# Reading a Charged-and-Greasy Helical Surface with a Nanobody

How does a small antibody domain hold on to a surface that is oily in the middle and charged around the edge? The oily part rewards snug hydrophobic side chains. The charged rim rewards partners of opposite sign, and penalizes groups that leave a charge unanswered. A good binder has to do both at once.

The target is an HTH merR-type domain-containing protein from Actinomycetota; the sequence used may be only one domain of it. MerR-type domains are best known from bacterial transcription regulators that bind DNA. The binder is a nanobody. Everything here about structure and binding is a computed prediction; nothing was measured at the bench.

Target sequence: MYDEPVYMISVAAKLAGMHPQTLRIYERKKLIDPKRTQGSTRLYSQRDVDRLKLIQMLTQGLGVNLAGVVKIFELQDEIEELQGLMEALQKQTAKLRGALDEELGKIQQSALVPMRRGELVLRKEKC

Starting nanobody: EVQLVESGGGVVQPGGSLRLSCVASRIIFPIFFMAWYRQTPGNQRDWLATIIGEEYLDYADSVKGRFTVSRDNAKNTVYLQMNSLRPEDTALYYCRDALRDYWGQGTLVTVSS

In silico complex, binder last:
């Protein structure tokens, strides 16, 4: 529904409050990617309309030119990629930490023979 | 991958107020482009407001003056303060990462006597 391409360019432009030519310019700049029918007619989804409104907020509200909007979207894609890599690292680190804590627990249980020398034996230290 | 969780919905009398929260989890960097939507049964989601960064805010005419968006980047949270609520504001309210298209599951707001 939200992603379903249902709007012709004239309707999408009206919903976004801009001229159809502006939509064509944004497509050429790769800022939107409408679907095409078998007859090559552009169709826009509600997602595309909301994207157009976001671009308008950046250009008209924040005064960013189109080259700047393209760069902002590129940088956000890079941020998302970095976030994915960091999440994967965090999961891997947590898994290794858990395995290490489990092994340390086994060693401490097997090594908890009372020792009278001044060495400190840390039982179940987690940190 | 980002997860968005809305909260703060409930039942309120006409003229009342509610504050909705949208918390982003599984994220290291703040979400820069956030928006609020609402949906009634059988209709598409209606845009309500967008916040870009800390200084740009825009609102739909139907809620301008009654609803306010704010953010707390330290908590990765965006808020929707809803005042002077009307029965027609009854809907399921969603937050959205407007650029990357992540959606929350929604929080229900009911305005009735």
């Amino acid at each position: 529904m939200y992603d379903e391409p249902v709007y012709m360019i004239s309707v999408a432009a009206k919903l976004a409050g801009m001229h159809p030519q502006t939509l064509r310019i944004y497509e050429r700049k790769k800022l939107i990617d409408p679907k095409r029918t078998q007859g090559s007619t552009r169709l826009y989804s509600q997602r595309d309309v909301d994207r157009l409104k976001l671009i308008q907020m950046l250009t008209q509200g924040l005064g960013v030119n189109l080259a700047g909007v393209v760069k902002i979207f590129e940088l956000q894609d890079e941020i998302e990629e970095l976030q994915g890599l960091m999440e994967a690292l965090q999961k891997q680190t947590a898994k290794l930490r858990g395995a290490l804590d489990e092994e340390l627990g086994k060693i401490q249980q097997s090594a908890l023979v009372p020792m009278r020398r001044g060495e400190l034996v840390l039982r179940k230290e987690k940190c | 991958e980002v997860q968005l969780v809305e909260s703060g919905g409930g039942v309120v009398q006409p003229g009342g107020s509610l504050r909705l929260s949208c918390v982003a989890s599984r994220i290291i960097f703040p979400i820069f482009f956030m928006a609020w939507y609402r949906q009634t049964p059988g209709n598409q989601r209606d845009w309500l407001a967008t916040i870009i960064g800390e200084e740009y805010l825009d609102y739909a005419d139907s809620v301008k003056g009654r609803f306010t968006v704010s953010r707390d980047n330290a908590k990765n949270t965006v808020y929707l303060q809803m005042n002077s609520l009307r029965p027609e504001d009854t809907a399921l309210y969603y937050c959205r990462d407007a650029l990357r298209d992540y959606w929350g599951q929604g929080t229900l707001v009911t305005v009735s006597s």

Residues are numbered sequentially along each chain, not by an antibody scheme. On the target, L54, M57, L58, L62, I72 and F73 form the oily part, mostly on helices. Around them lie R47, D50, R51, D77, E80 and E87. In the starting model, the binder's CDR2 covers M57 and its neighbors, CDR3 reaches both oily and charged residues, and CDR1 lies near I79, Q83 and M86.

## Round 1: R96L + D101Y

Is this binder predicted to be a worse binder after R96L + D101Y than the starting design, the best design so far?

Result: Yes, it is predicted to bind worse, so the start stays in place. Both swaps are in CDR3. The binder's R96 hydrogen-bonds to target Y2 and forms a salt bridge with D50; L96 only grazes Y2. D101 pairs with R47, while Y101 merely rests against R47 and R51. The likely reason is that two charged partnerships disappear, and neither new side chain can replace them.

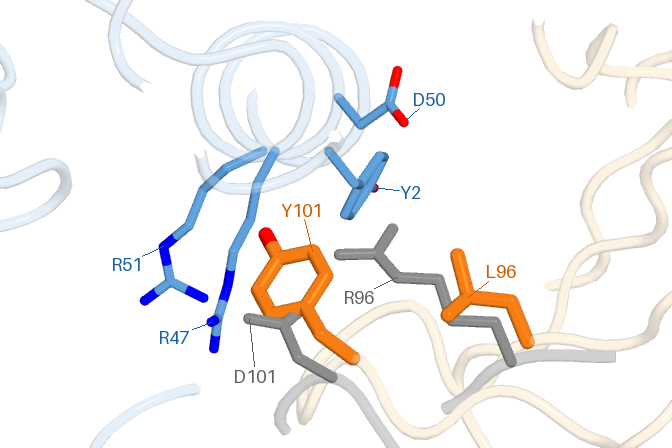
Close-up of R96L and D101Y near target residues Y2, R47, D50 and R51, with the old side chains gray, the new ones orange and the target's residues blue. In every panel, a dashed line is a polar contact in that particular model; the text goes by what most predictions agree on, which may be fewer bonds.

## Round 2: Y56V + R100T

I'm tempted to drop Y56V + R100T from the panel. Would that mean missing a better predicted binder?

Result: No, drop it; predicted binding declines, and the start remains the best design so far. In CDR2, Y56 lies against M57, G61 and L62, but V56 makes no steady contact. In CDR3, R100 touches E80 and hydrogen-bonds to Q83; T100 keeps E80 and gains a backbone hydrogen bond to R47. Neighboring L57 picks up M57 and L62. Valine's smaller size probably leaves a gap that this does not fill, though the share of each swap is unknown.

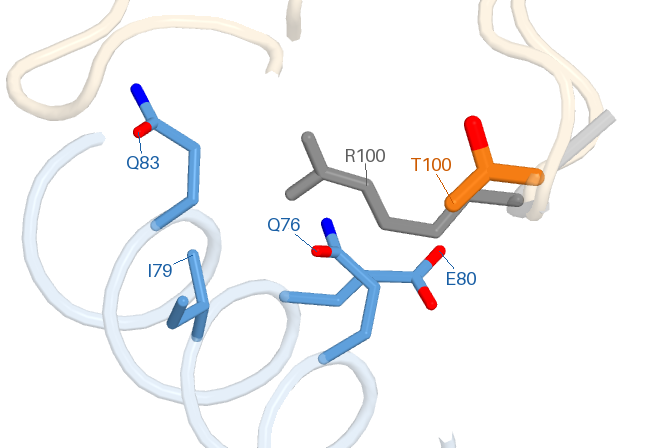
Close-up of R100T near target residues Q76, I79, E80 and Q83.

## Round 3: F29W + D101G

If F29W + D101G were the only difference from the best design so far, would predicted binding remain the same?

Result: No, it would decrease, and by a large margin; the start is kept. F29, in CDR1, rests on I79, and D101 holds its salt bridge with R47. The model finds no trustworthy placement for the variant, so its new contacts can't be read. One plausible factor is that glycine has no side chain with which to answer R47's charge. What the larger tryptophan contributes is unclear.

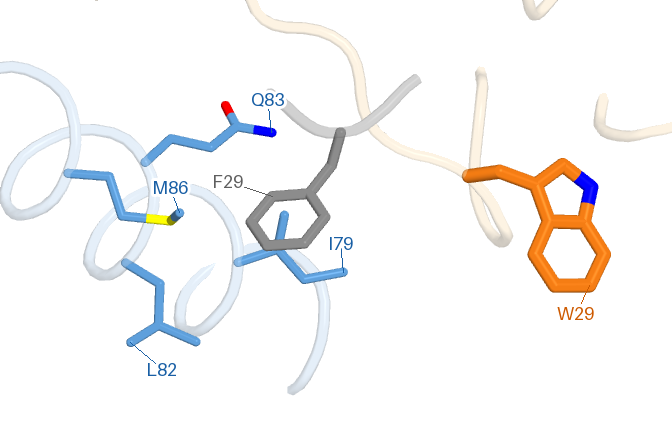
Close-up of F29W, laid onto the earlier design's pose, near target residues I79, L82, Q83 and M86.

## Round 4: T50A + I52W + R96I + D101E

Would the T50A + I52W + R96I + D101E variant be predicted to bind the target better or worse than the best design so far?

Result: Worse than the reference, by a wide margin, so the start stays. Before the swaps, T50 touches M57 and I52 nestles among L54, L58 and L62, while R96 and D101 serve D50 and R47. Afterwards there is no reliable pose to examine. R96I certainly removes a positive charge that had a partner, which may contribute. D101E keeps its negative charge, so charge alone cannot tell the whole story.

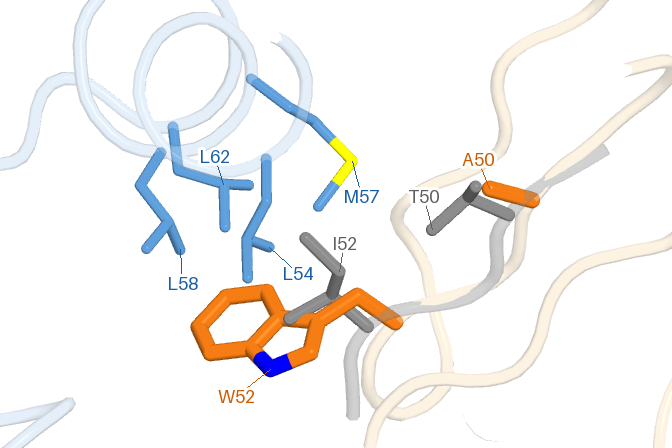
Close-up of T50A and I52W near target residues L54, M57, L58 and L62.

## Round 5: I28G + F29Y + L99I + R100K

I was wondering whether you might tell me if I28G + F29Y + L99I + R100K makes this a weaker predicted binder of the target.

Result: Not weaker, just equivalent in the predictions, and the start is still carried forward. The CDR1 swaps give up contact: G28 loses M86, and Y29 trades I79 for a faint touch on Q83. In CDR3, I99 keeps F73 and Q76 but loses L54 and a backbone hydrogen bond to R51. K100, however, forms salt bridges with D77 and E80. A positive charge facing two acids may offset the losses elsewhere.

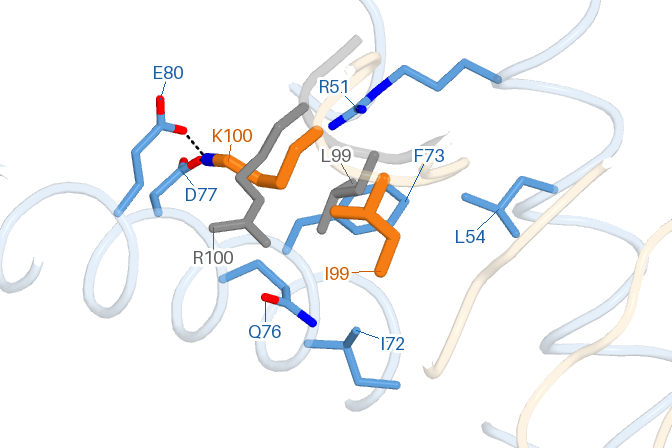
Close-up of L99I and R100K near target residues R51, L54, I72, F73, Q76, D77 and E80.

## Round 6: D58K + L99I

Say what D58K + L99I is predicted to do to the interaction with the target.

Result: It tightens the interaction, according to the predictions, and becomes the best design so far. K58, in CDR2, still touches M57, as D58 did. I99 keeps L54, F73 and Q76, though the backbone hydrogen bond to R51 goes, and F33 loses L54 and L58. The contact list therefore doesn't explain the gain. Lysine does have a longer hydrocarbon stretch than aspartate to offer M57, which may help.

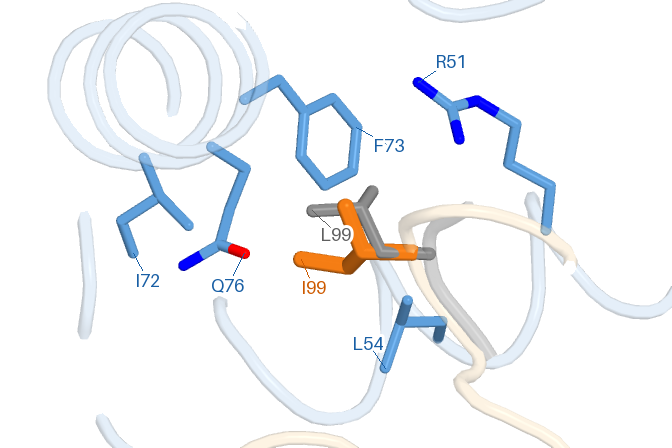
Close-up of L99I near target residues R51, L54, I72, F73 and Q76.

## Round 7: I28G + F29L + I52T + Y56R

Is this binder predicted to be a worse binder after I28G + F29L + I52T + Y56R than the best design so far?

Result: Yes, it is predicted to bind far worse, so the round 6 design stays. Until now, F29 has rested on I79 and Q83, I52 on L62, and Y56 on M57, G61 and L62. The variant has no dependable pose, so replacement contacts are unknown. A reasonable inference is that polar threonine and charged arginine suit the oily L62 region poorly.

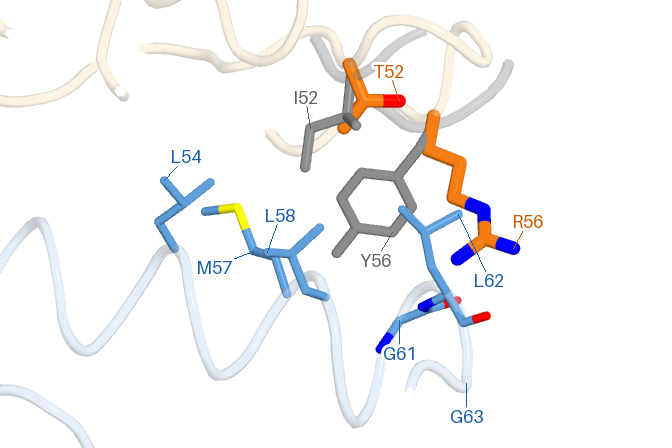
Close-up of I52T and Y56R, laid onto the earlier design's pose, near target residues L54, M57, L58, G61, L62 and G63.

## Round 8: F29Y + Y56F

I'm tempted to drop F29Y + Y56F from the panel. Would that mean missing a better predicted binder?

Result: No, it is predicted to bind about the same; the round 6 design remains the reference. F56 holds exactly the partners Y56 had: M57, G61 and L62. Y29 loses I79 and only brushes Q83. The aromatic ring at 56 seems to matter more than its hydroxyl, although the paired swap leaves some doubt.

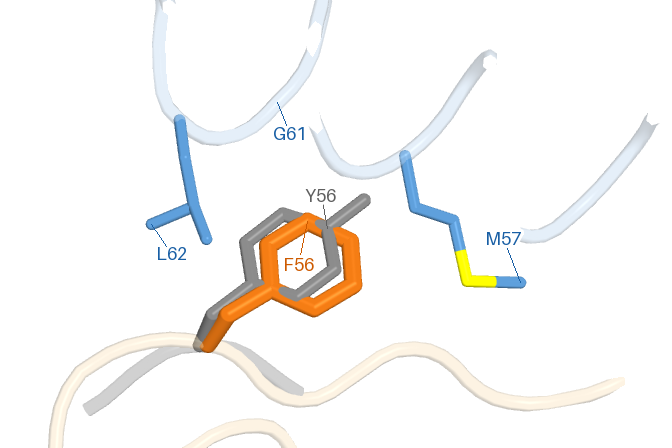
Close-up of Y56F near target residues M57, G61 and L62.

## Round 9: I28N + Y102N

If I28N + Y102N were the only difference from the best design so far, would predicted binding remain the same?

Result: No, it would decrease, and the round 6 design is retained. In CDR3, Y102 hydrogen-bonds to E80 and lies against it; N102 has no steady contact. In CDR1, I28's light touch on Q83 and M86 also vanishes, while R26 gains contact with E87. Asparagine is smaller than tyrosine, which probably explains the lost reach to E80.

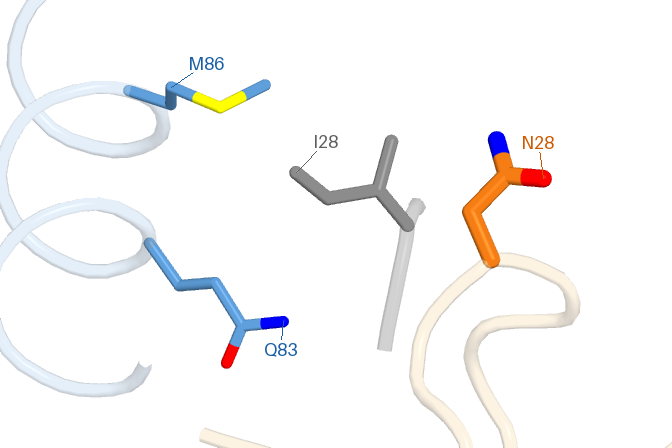
Close-up of I28N near target residues Q83 and M86.

## Round 10: F33A + R100K

Would the F33A + R100K variant be predicted to bind the target better or worse than the best design so far?

Result: Better than the reference, so it becomes the best design so far. A33 drops F33's contacts with I72 and Q76, but neighboring F32 takes up both. K100 touches Q76 and E80 and forms salt bridges with D77 and E80, where R100 had a hydrogen bond to Q76 and contact with E80. Lysine's charge suits this acidic pair, a likely part of the gain, but F33A is not separated from it.

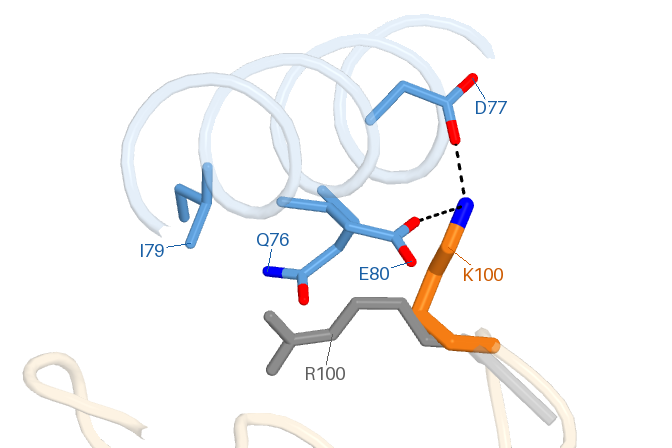
Close-up of R100K near target residues Q76, D77, I79 and E80.

## Round 11: Y56N + I99V

I was wondering whether you might tell me if Y56N + I99V makes this a weaker predicted binder of the target.

Result: Yes, a weaker binder in the predictions, so the round 10 design stays. N56 keeps L62 but loses M57 and G61, and W47 also lets go of M57. V99 still meets F73 and Q76, just as I99 did. The clearest loss is therefore around position 56, where a small polar side chain replaces a broad aromatic one.

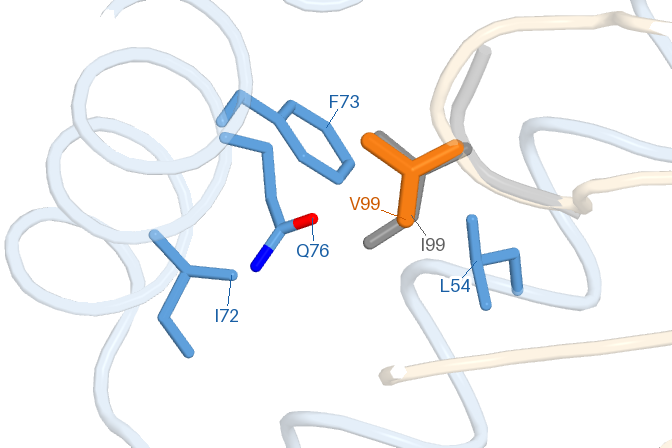
Close-up of I99V near target residues L54, I72, F73 and Q76.

## Round 12: F32L + T50I + I52L + K58W

Say what F32L + T50I + I52L + K58W is predicted to do to the interaction with the target.

Result: It tightens the interaction in the predictions, and this variant is now the best design so far. In CDR2, L52 keeps M57, L58 and L62 and adds L54, while I50 and W58 both stay on M57. In CDR1, L32 keeps Q76 but loses I72. R26 gains a salt bridge with E87, and Y37 reaches Y2. More hydrophobic surface around M57 is a sensible explanation, but the four swaps can't be ranked.

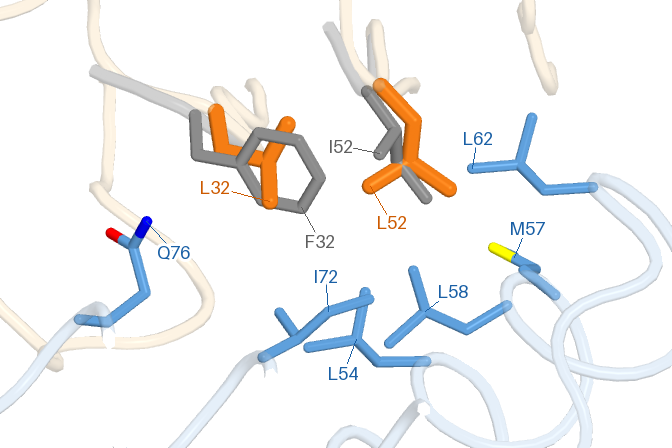
Close-up of F32L and I52L near target residues L54, M57, L58, L62, I72 and Q76.

## Round 13: I27T + I50F

Is this binder predicted to be a worse binder after I27T + I50F than the best design so far?

Result: Yes, it is predicted to bind far worse, and the round 12 design is kept. Some contacts actually improve: T27 hydrogen-bonds to Q83, and F50 meets L54 as well as M57. Yet W47 loses D50 and K53, and I28 loses Q83. Phenylalanine is bulkier than isoleucine and may disturb its surroundings, but the contacts do not account for so large a drop.

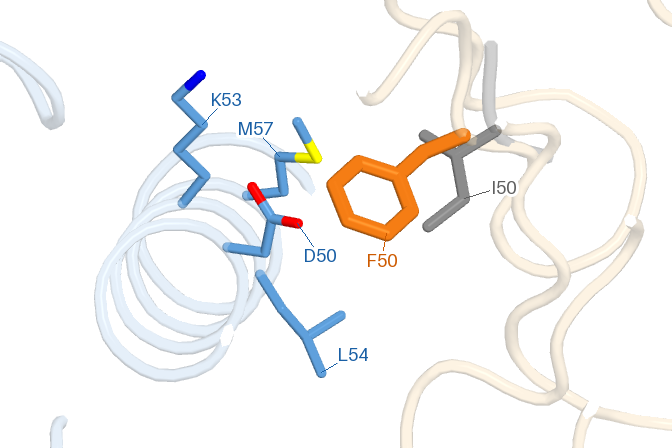
Close-up of I50F near target residues D50, K53, L54 and M57.

## Round 14: I28L + L52T + Y56F + D101Y

I'm tempted to drop I28L + L52T + Y56F + D101Y from the panel. Would that mean missing a better predicted binder?

Result: No, drop it; predicted binding falls sharply, and the round 12 design stands. L52 had been touching L54, M57, L58 and L62, and D101 had been paired with R47. I28 had contacts with Q83 and M86, and Y56 had its usual three partners. No credible pose shows what replaces them. Losing both L52's oily bulk and D101's charge is a plausible cause.

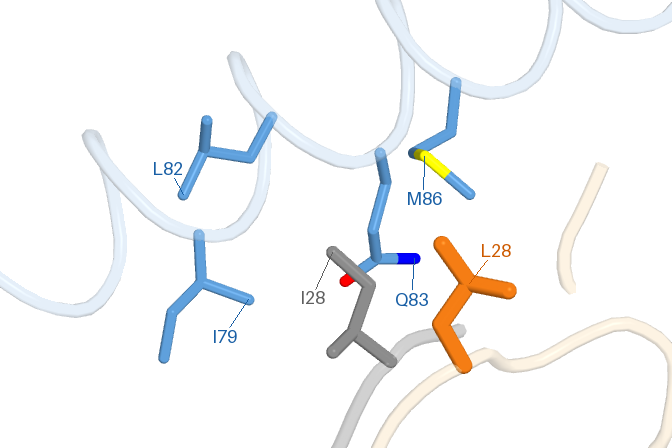
Close-up of I28L near target residues I79, L82, Q83 and M86.

## Round 15: I28G + P30N + I31L + I50T

If I28G + P30N + I31L + I50T were the only difference from the best design so far, would predicted binding remain the same?

Result: No, it would decrease, so the round 12 design remains. G28 barely reaches Q83 and loses M86; F29 leaves I79, and W47 leaves D50 and K53. There are gains: N30 touches I79, W58 touches G61, and Y56's side chain hydrogen-bonds to the backbone of G61. T50 still meets M57, and position 31 has no steady contact either way. Less hydrophobic surface at 28 and 50 may outweigh the gains.

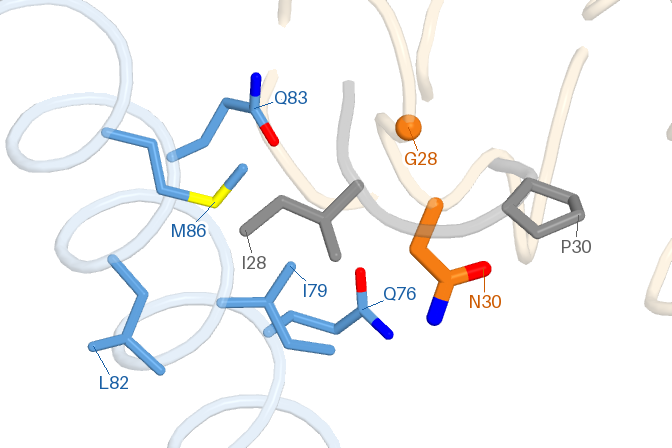
Close-up of I28G and P30N near target residues Q76, I79, L82, Q83 and M86.

## Round 16: R26K + R96Y + I99M + Y102R

Would the R26K + R96Y + I99M + Y102R variant be predicted to bind the target better or worse than the best design so far?

Result: Worse than the reference, and the round 12 design is carried on. K26 preserves the salt bridge with E87, and M99 preserves F73 and Q76. R102 swaps a hydrogen bond with E80 for a salt bridge. Y96, though, loses the hydrogen bond to Y2, while W47 loses D50 and K53 and Y56 loses M57. These scattered losses fit the decline, but no single swap can be blamed.

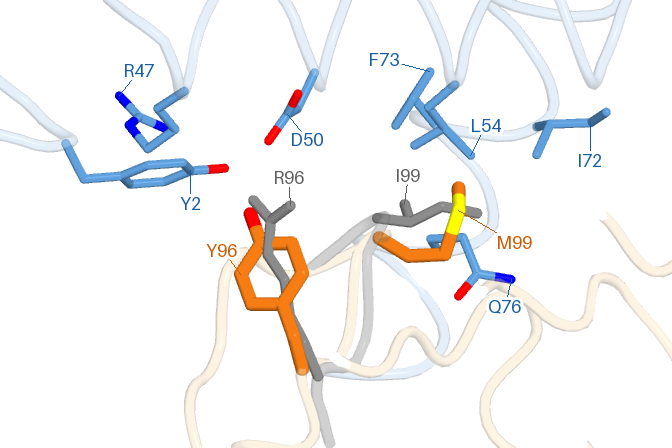
Close-up of R96Y and I99M near target residues Y2, R47, D50, L54, I72, F73 and Q76.

## Round 17: Y56V + I99T

I was wondering whether you might tell me if Y56V + I99T makes this a weaker predicted binder of the target.

Result: Yes, a much weaker binder in the predictions; the round 12 design stays. V56 again has no steady contact, and L52 loses M57, though L57 gains L62. T99 only skims R51, L54, F73 and Q76, where I99 sat firmly on F73 and Q76. Two hydrophobic anchors shrink together, and threonine is also more polar, which likely compounds the loss.

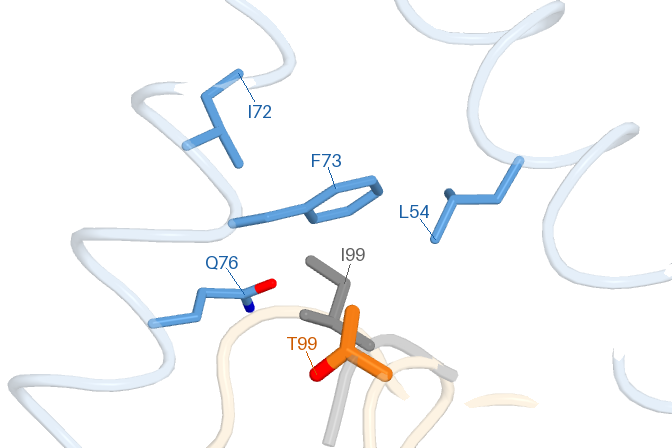
Close-up of I99T near target residues L54, I72, F73 and Q76.

## Round 18: I28G + I50T + E55S + A98L

Say what I28G + I50T + E55S + A98L is predicted to do to the interaction with the target.

Result: It loosens the interaction greatly in the predictions, leaving the round 12 design in place. L98 makes firmer contact with L54 than A98 did, and G28 keeps its backbone hydrogen bond to Q83. But G28 loses M86, F29 loses I79, E1 loses its backbone hydrogen bond to E87, and Y37 loses its hydrogen bond to Y2. T50 still touches M57, and position 55 has no steady contact before or after. One added leucine contact evidently doesn't compensate.

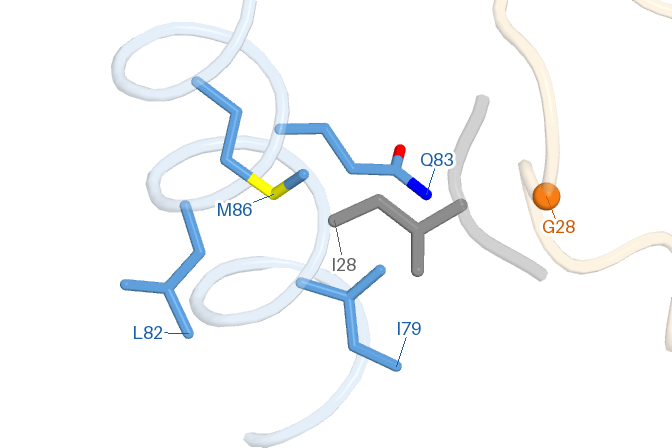
Close-up of I28G near target residues I79, L82, Q83 and M86.

## Round 19: R26Y + F29S + L32A + I50R

Is this binder predicted to be a worse binder after R26Y + F29S + L32A + I50R than the best design so far?

Result: Yes, it is predicted to bind far worse, so the round 12 design is kept. R26 had a salt bridge with E87, F29 sat on I79, L32 on Q76 and I50 on M57. The variant gives no reliable pose. Removing R26's charge, shrinking two hydrophobic side chains and placing a charge at 50 could each hurt, but the model cannot separate them.

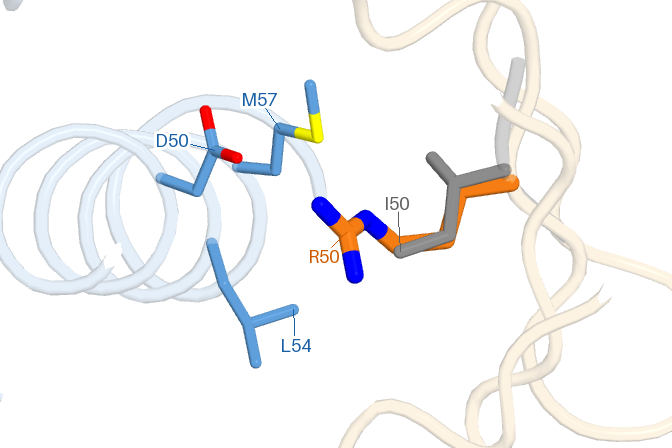
Close-up of I50R near target residues D50, L54 and M57.

## The overall best

The round 12 design finishes as the overall best and is predicted to bind far better than the start. It carries F32L, F33A, T50I, I52L, D58W, L99I and R100K.

Final nanobody: EVQLVESGGGVVQPGGSLRLSCVASRIIFPILAMAWYRQTPGNQRDWLAIILGEEYLWYADSVKGRFTVSRDNAKNTVYLQMNSLRPEDTALYYCRDAIKDYWGQGTLVTVSS

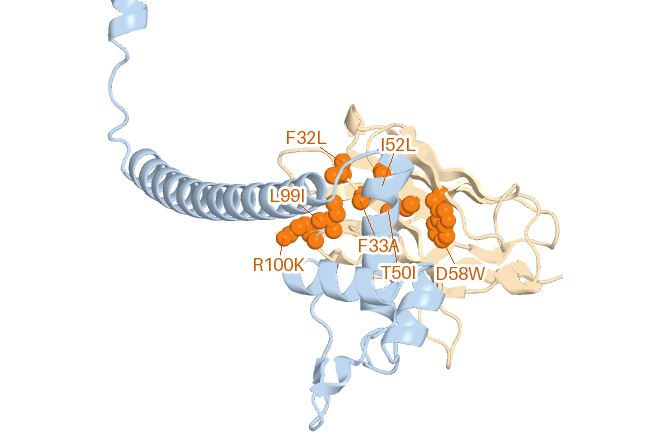
The whole final complex, with the target pale blue, the binder pale orange and the side chains that differ from the start shown as orange spheres.

## What this target wants from a binder

Every round combined at least two swaps, so these are patterns that the predictions favor, not proven effects of single residues.

In CDR2, they favor hydrophobic side chains that cover M57 and the leucines around it: isoleucine at 50, leucine at 52 and tryptophan at 58. Bigger is not always better, since I50F and I52W both appear in variants that fall badly. Position 56 favors an aromatic ring. Phenylalanine held even in one pair, though it also appears in a failed set of four, while valine, asparagine and arginine appear only in losing variants.

In CDR3, position 99 favors a hydrophobic side chain against F73 and Q76. Isoleucine is in the best design; valine and methionine keep those contacts but come in weaker combinations, and threonine loses its firm grip. At 100, lysine suits D77 and E80. Keeping R96 near Y2, D101 opposite R47 and Y102 beside E80 is also favored, because every variant that changes one of them declines. D101E warns that the right charge may not be enough.

CDR1 gives less certain lessons. R26 can answer E87, and F29 can cover I79, but F29Y twice appears in variants that break even. Changes at 28 range from neutral to very harmful, always alongside other swaps. Alanine at 33 is tolerated in the best design, with leucine at 32 touching Q76.

The things to avoid are small or polar replacements in the oily patch, uncompensated loss of a charge at the rim, and the assumption that one new contact will pay for several lost ones.